Biochemist: This site on the Thalassovita LPS-assembly lipoprotein mixes hydrophobic side chains with acidic ones. How does a nanobody cover the first kind while satisfying the second?

The target is MWLSKRRNFLALISAVALTGCGFTPVYAPGGAGAQLQGAVFATDPTTRDEQLLVQQLESRLGRATTARYLLDYQLEVSQQRMAVLESNTTARFNLIGEVKYQLKDADTEATLFTGSARQFTGYSTTGTTAATISSERDARARLSVILADQIVAQLLLNTADLGL

The starting nanobody is QVKLEESGGGSVQAGGSLRLSCAASGHIPSGYNMGWFRQVPGKEREGVARIFGSRGATWYADSVRDRFTISQDNAKNTVYLQMNSLKLEDTAIYYCTLYSRPPFGGKSEPDVWGQGTQVTVSS

In silico complex, binder last:
């Protein structure tokens, strides 16, 4: 009789602890990955860098058919001269990408989460203009993909932590 | 410069259907969104449905979800609101709206409003 009361008490505590745990795996049913999949509408892009950013966001999160969340962003890309030859010719550039973003509730437009990401890619100048243009385009594409992937990773981590 | 012209309003019995249309004309900004608001007499205007840009994601108010469908014809700059299973509480003036892209951190608010079209649902 005494042992059965302790066993029932421990079972009750275990049941409460399991139901009281707010942790949900990202890709399990009801997890952050499932909640965001096909539910996020990113603001329409206006530049090629933004188009690549949004394409990668949609590749990772799915294309929203009915928006539950709005993703607002501001993307800035700049260049730095990294190596200057004795001829005063730039031999390398760094591209610096910085994105600020907000995840908003689609019904209320209340901000649910604010974040940012900053990354670098580089390209070397070559002897030809065509090769340099191609190298810059590739570096910009890689930069947009990396920034989009960082946004997705931050969203998944923070939605899991907040129980969205 | 942008004008919105609604059509398709009228009277219908409860359980019936109507299809509203809204054609946008004039100088239409890139990245615009379109939507529908309604106003029940004595109440404030409320959002009904939105369609976001050319990528076509939609939003619906809870009161109309699963009964109303918004769609678009980008070639005609026209949006449609298919209203099915209409209820007495759907009686309102329905306004077509157009949103320009808000700046980062800004709120989405309609920039342009149509004249409105009456929808009346009777028992």
């Amino acid at each position: 009789m005494w042992l059965s009361k302790r066993r029932n008490f421990l079972a009750l505590i275990s049941a409460v602890a399991l139901t009281g745990c707010g942790f949900t795996p990202v890709y399990a049913p009801g997890g952050a990955g499932a909640q965001l999949q096909g539910a996020v509408f990113a603001t329409d892009p206006t530049t090629r860098d933004e188009q690549l950013l949004v394409q990668q966001l949609e590749s990772r999160l799915g294309r929203a058919t009915t928006a539950r969340y709005l993703l607002d962003y501001q993307l800035e890309v700049s260049q730095q001269r990294m190596a200057v030859l004795e001829s005063n010719t730039t031999a390398r550039f760094n591209l610096i990408g910085e994105v600020k973003y907000q995840l908003k509730d689609a019904d209320t437009e209340a901000t649910l989460f604010t974040g940012s990401a900053r990354q670098f890619t580089g390209y070397s100048t070559t002897g030809t203009t065509a090769a340099t243009i191609s190298s810059e385009r590739d570096a910009r594409a890689r930069l947009s993909v990396i920034l989009a992937d960082q946004i997705v990773a931050q969203l998944l981590l923070n939605t899991a932590d907040l129980g969205l | 410069q942008v004008k919105l012209e609604e059509s398709g309003g009228g009277s219908v019995q409860a359980g019936g259907s109507l299809r509203l249309s809204c054609a946008a004309s004039g100088h239409i900004p890139s990245g615009y969104n379109m939507g529908w608001f309604r106003q029940v007499p004595g109440k404030e205007r409320e959002g009904v449905a939105r369609i976001f840009g050319s990528r076509g994601a939609t939003w619906y108010a809870d009161s109309v979800r699963d009964r109303f469908t918004i769609s678009q014809d980008n070639a005609k700059n026209t949006v449609y609101l298919q209203m099915n299973s209409l209820k007495l509480e759907d009686t309102a003036i329905y306004y077509c709206t157009l949103y320009s892209r808000p700046p980062f951190g800004g709120k989405s608010e309609p920039d342009v409003w149509g004249q409105g079209t009456q929808v009346t649902v009777s028992s």

Structural biologist: It lays CDR2 against the hydrophobic patch and reaches neighbouring strands and loops with CDR3. Every structure and effect here comes from a computer model's assessment of the interface, not from measurement. Numbering is sequential along each chain.

Biochemist: The binder's Ala57, in CDR2, rests against target Phe41. Tell me if A57I compromises binding.

Structural biologist: Yes, predicted binding is severely compromised. Ile57 keeps Phe41 and adds the target's Ala64 and Ala67, so the contacts don't explain the loss. Isoleucine may be too large here.

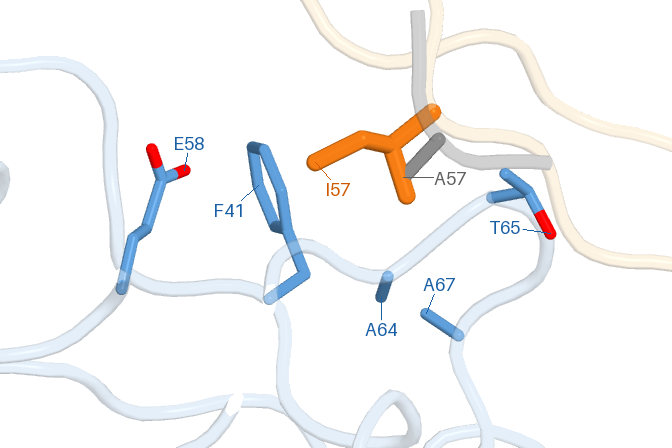
A57I near target Phe41, Ala64 and Ala67, with the old side chain gray, the new one orange and target residues blue. Here and below, any dashes link polar atoms that lie close in one sampled model; the text goes by what most predictions agree on, which may be fewer bonds.

Biochemist: I need something at least as good as the start. Does A57H, replacing that same alanine on Phe41, clear the bar?

Structural biologist: No, it is predicted to fall far short. His57 meets target Phe41, Arg63 and Ala64, hydrogen-bonding to the Ala64 backbone, while binder Trp59 stops packing against target Asp107. The ring probably crowds the site.

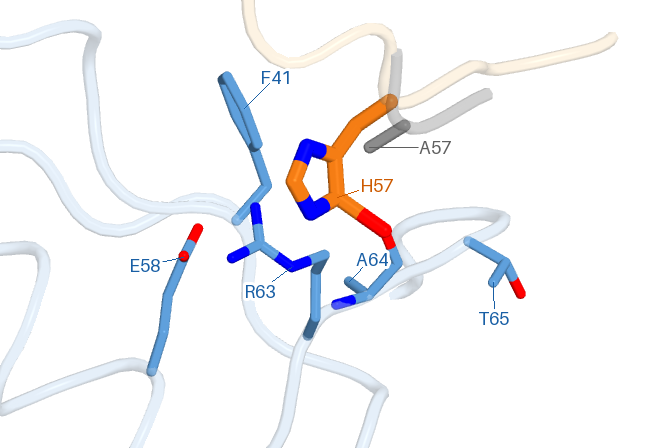
A57H near target Phe41, Arg63 and Ala64.

Biochemist: In CDR3, Arg101 lies against target Thr43 and hydrogen-bonds to the Asp44 backbone. Does R101K make a weaker binder?

Structural biologist: Not weaker, just about equivalent in the model. Lys101 only grazes target Thr43 and Thr46, suggesting that the hydrogen bond is dispensable. Arginine stays.

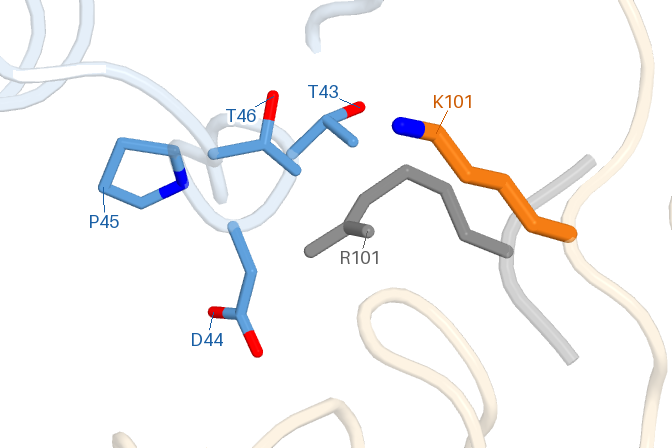
R101K near target Thr43, Asp44 and Thr46.

Biochemist: Pro103, also in CDR3, brushes target Asp72. Tell me if P103L hurts binding.

Structural biologist: Yes, predicted binding suffers. Leu103 only skims target Asp72 and Lys104, and binder Gly105 switches its backbone hydrogen bond from target Asp72 to Gln102. Proline's rigidity may help shape this loop.

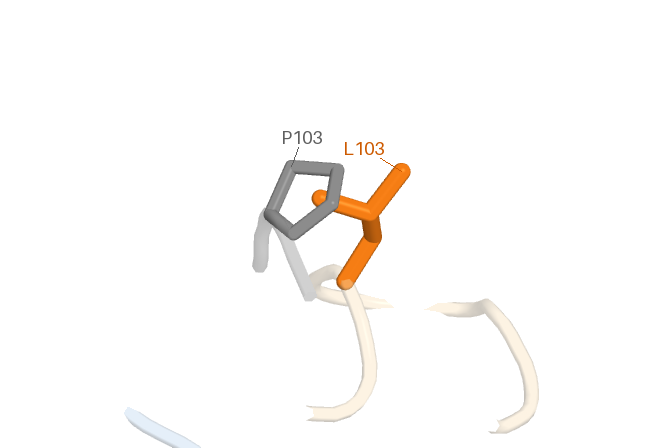
P103L, with no target residue near enough to be drawn.

Biochemist: Back to Ala57 on target Phe41. Does A57V measure up to the best design so far?

Structural biologist: Yes, and surpasses it in the prediction, so Val57 is carried forward. It nestles against target Phe41, Ala64, Thr66 and Ala67, and binder Thr58 gains a hydrogen bond to Thr66. Isoleucine makes similar contacts, so I infer a tight space that valine fills and larger residues overfill.

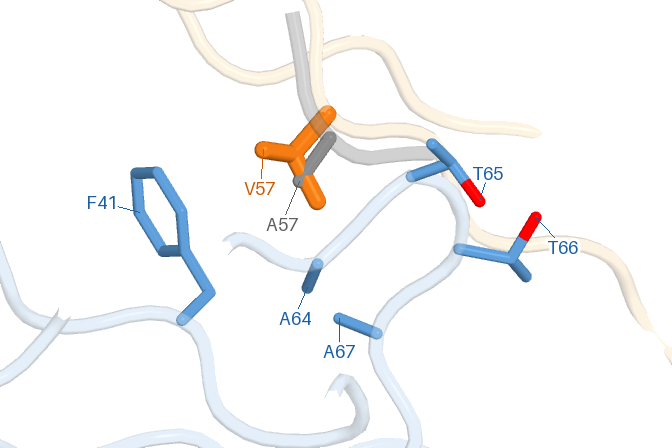
A57V near target Phe41, Ala64, Thr66 and Ala67.

Biochemist: With Val57 in place, Arg101 still contacts target Thr43 and the Asp44 backbone. Might R101Y weaken binding?

Structural biologist: Yes, the model gives a weaker binder. Tyr101 packs against Asp44 and hydrogen-bonds to it, but binder Gly105 loses its bond to target Asp72. The cost may lie in how CDR3 settles in this particular design.

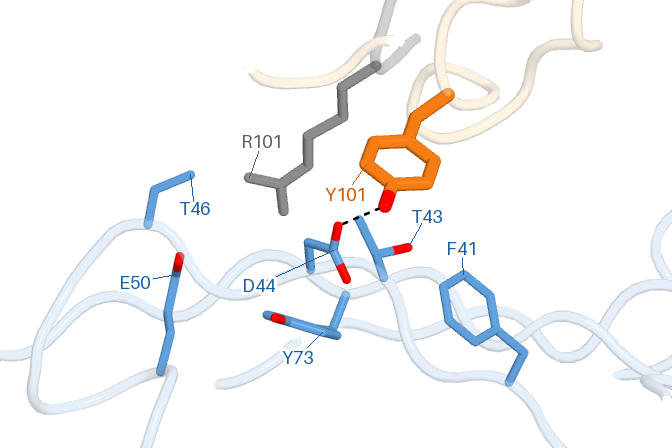
R101Y near target Thr43, Asp44 and Thr46.

Biochemist: Phe52, in CDR2, covers target Phe41 and Leu70. Tell me if F52H compromises binding.

Structural biologist: Yes, and the predicted loss is large. His52 keeps Phe41 and hydrogen-bonds to target Asp44, but leaves Leu70, and binder Arg50 loses its salt bridge to target Glu109. A polar ring probably suits this hydrophobic patch poorly.

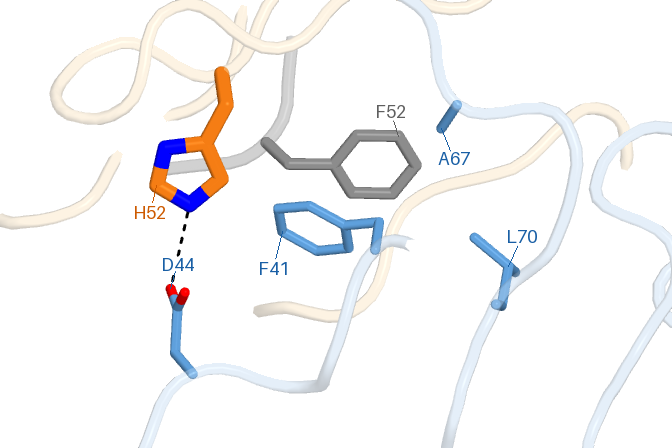
F52H near target Phe41, Asp44 and Leu70.

Biochemist: Asn33, in CDR1, makes no lasting contact with the target. Is N33I at least as good as the best design so far?

Structural biologist: No, it is predicted to fall short. Ile33 makes no lasting contact either, yet binder Val57 loses target Thr66 and binder Gly105 loses target Asp72. The asparagine may support the binding loops indirectly.

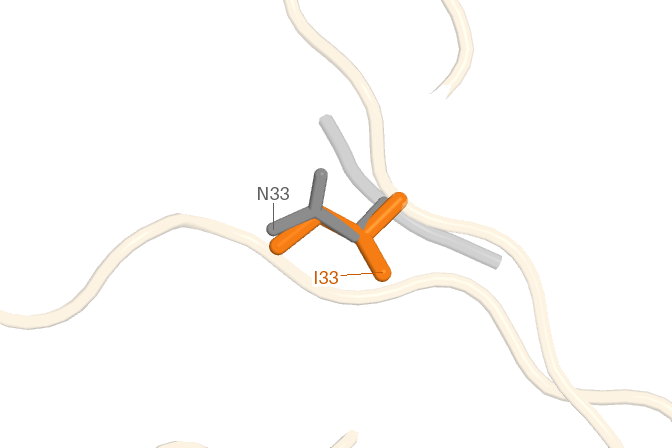
N33I, with no target residue near enough to be drawn.

Biochemist: Return to Phe52, over target Phe41 and Leu70. Does F52L make a weaker binder?

Structural biologist: Not weaker; stronger, in fact, by prediction, so Leu52 joins Val57. Leucine packs against Phe41 alone. Binder Ser54 gains a backbone hydrogen bond to target Asp44, and binder Tyr60 meets target Thr66 as Val57 leaves Thr66 and Ala67. Both histidine and leucine give up Leu70, so staying nonpolar against Phe41 seems to matter more.

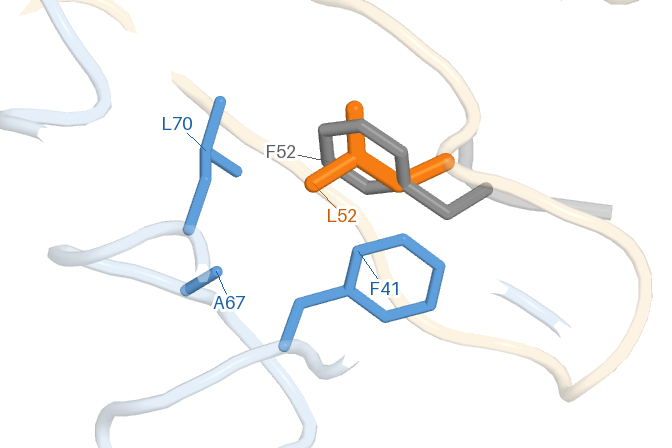
F52L near target Phe41, Ala67 and Leu70.

Biochemist: Next door, Gly53 lightly touches target Phe41 and Asp44. Tell me if G53L harms binding.

Structural biologist: Yes, predicted binding drops sharply. Leu53 finds no steady partner, and the binder loses hydrogen bonds from Ser54, Arg55 and Trp59 to target Asp44, Arg63 and Asp107, respectively. CDR2 probably needs glycine's small size or backbone freedom.

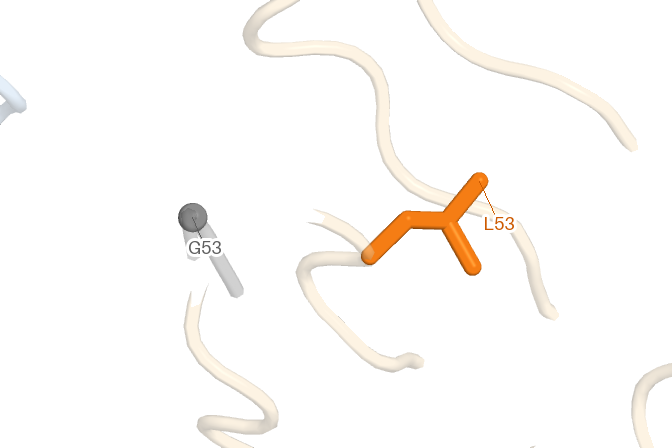
G53L, with the old binder overlaid on the new pose and no target residue near enough to be drawn.

Biochemist: Arg55, in CDR2, forms salt bridges with target Asp44 and Glu58, plus hydrogen bonds with Ala42 and Arg63. Does R55W clear the bar set by the best design so far?

Structural biologist: No, it falls short in the model. Trp55 merely grazes Asp44 and Arg63. A neutral indole cannot pair with the two carboxylates, which likely explains the loss.

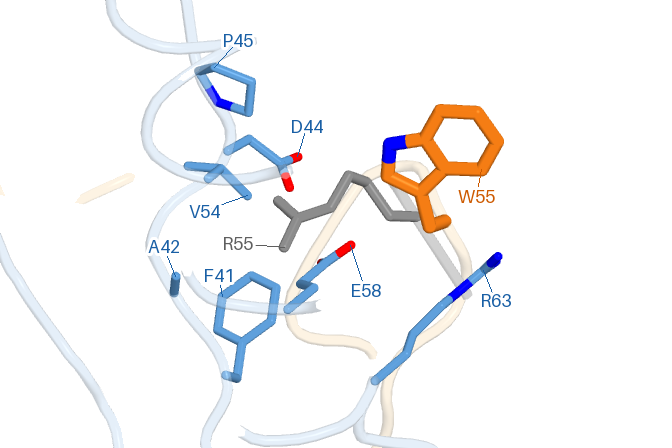
R55W near target Asp44, Glu58 and Arg63.

Biochemist: Arg101 retains target Thr43 and the Asp44 backbone. Now that Leu52 is present, does R101Y make a weaker binder?

Structural biologist: Not weaker this time, just about equivalent by prediction, and arginine stays. Tyr101 now leans on target Phe41, perhaps because the smaller Leu52 leaves room. A substitution's effect can depend on its neighbours.

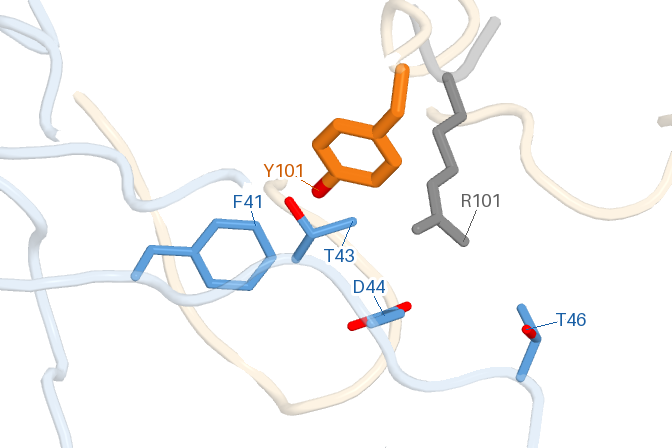
R101Y near target Phe41, Thr43 and Asp44.

Biochemist: Pro102, in CDR3, has no consistent target contact. Tell me if P102S compromises binding.

Structural biologist: No, predicted binding is essentially intact, though proline is kept. Ser102 only brushes target Asp72, Lys104 and Glu109. This proline's rigidity appears dispensable.

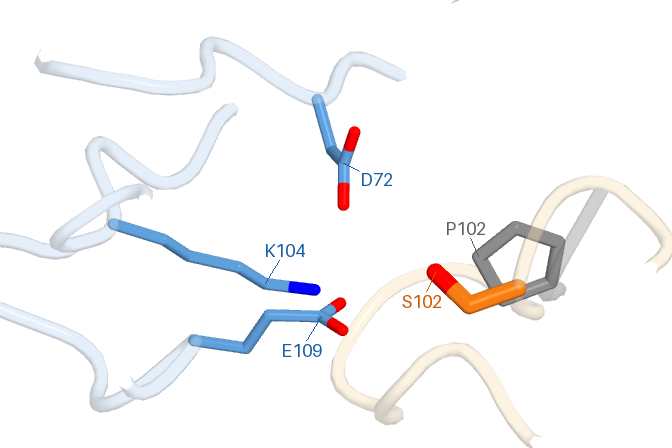
P102S near target Asp72, Lys104 and Glu109, with the old binder overlaid on the new pose.

Biochemist: Gly106, in CDR3, hydrogen-bonds through its backbone to target Lys104. Does G106K hold up against the best design so far?

Structural biologist: Yes, it roughly matches it in the model, without replacing it. Lys106 keeps that bond and adds no contact, presumably because the backbone does the work.

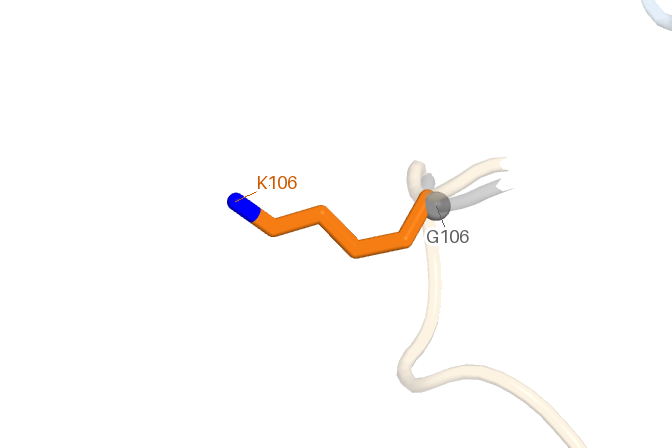
G106K, with no target residue near enough to be drawn.

Biochemist: Take Arg101 again, on target Thr43 and the Asp44 backbone. Would R101K weaken the design carrying Leu52 and Val57?

Structural biologist: No, predicted binding is about the same, and arginine remains. Lys101 packs against Thr43 without the hydrogen bond, which again looks optional.

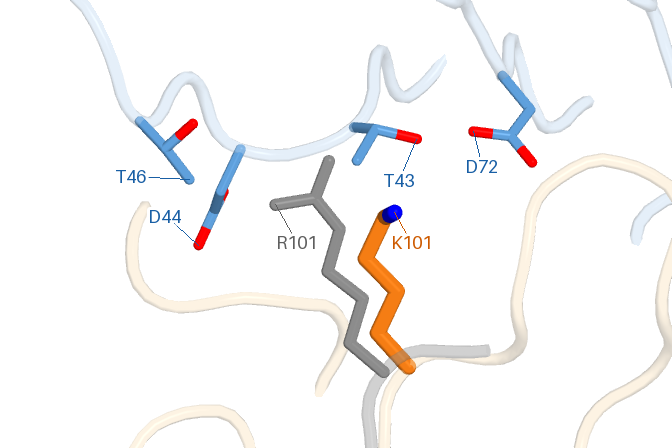
R101K near target Thr43, Asp44 and Thr46.

Biochemist: Which design is best overall?

Structural biologist: The one with A57V and F52L. It is predicted to bind better than the start, and its interface is modelled with confidence.

Its sequence is QVKLEESGGGSVQAGGSLRLSCAASGHIPSGYNMGWFRQVPGKEREGVARILGSRGVTWYADSVRDRFTISQDNAKNTVYLQMNSLKLEDTAIYYCTLYSRPPFGGKSEPDVWGQGTQVTVSS

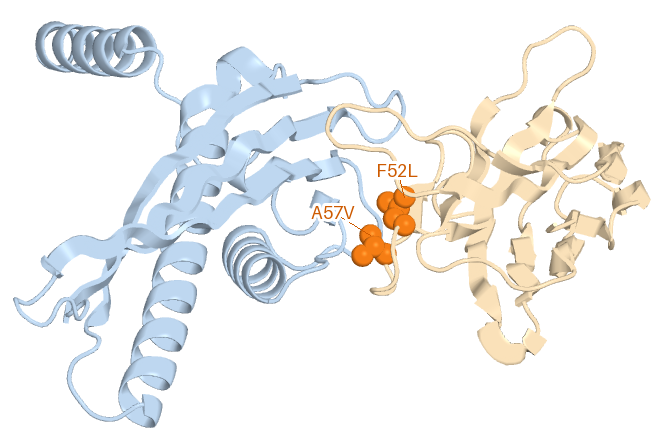
The whole final complex, with the target pale blue, the binder pale orange and the side chains changed by F52L and A57V as orange spheres.

Biochemist: So what does this target want from a binder?

Structural biologist: The predictions favor modest nonpolar side chains against target Phe41, namely the binder's Leu52 and Val57, with Gly53 in the loop between them and Arg55 pairing with target Asp44 and Glu58.

Other binder contacts persist, though no step tests them directly. Arg50 pairs with target Glu109, Thr58 bonds to the backbone of target Thr65 and Ala67, Trp59 lies against target Ala106 and Asp107, and Phe104 sits on the strands around target Tyr73 and Tyr101.

Binder positions 101, 102 and 106 tolerate some change without predicted gain. The model argues against isoleucine or histidine at 57, histidine at 52, leucine at 53 and tryptophan at 55. It also disfavors bulky hydrophobic replacements for the binder's Asn33 and Pro103, even though they make little or no contact with the target.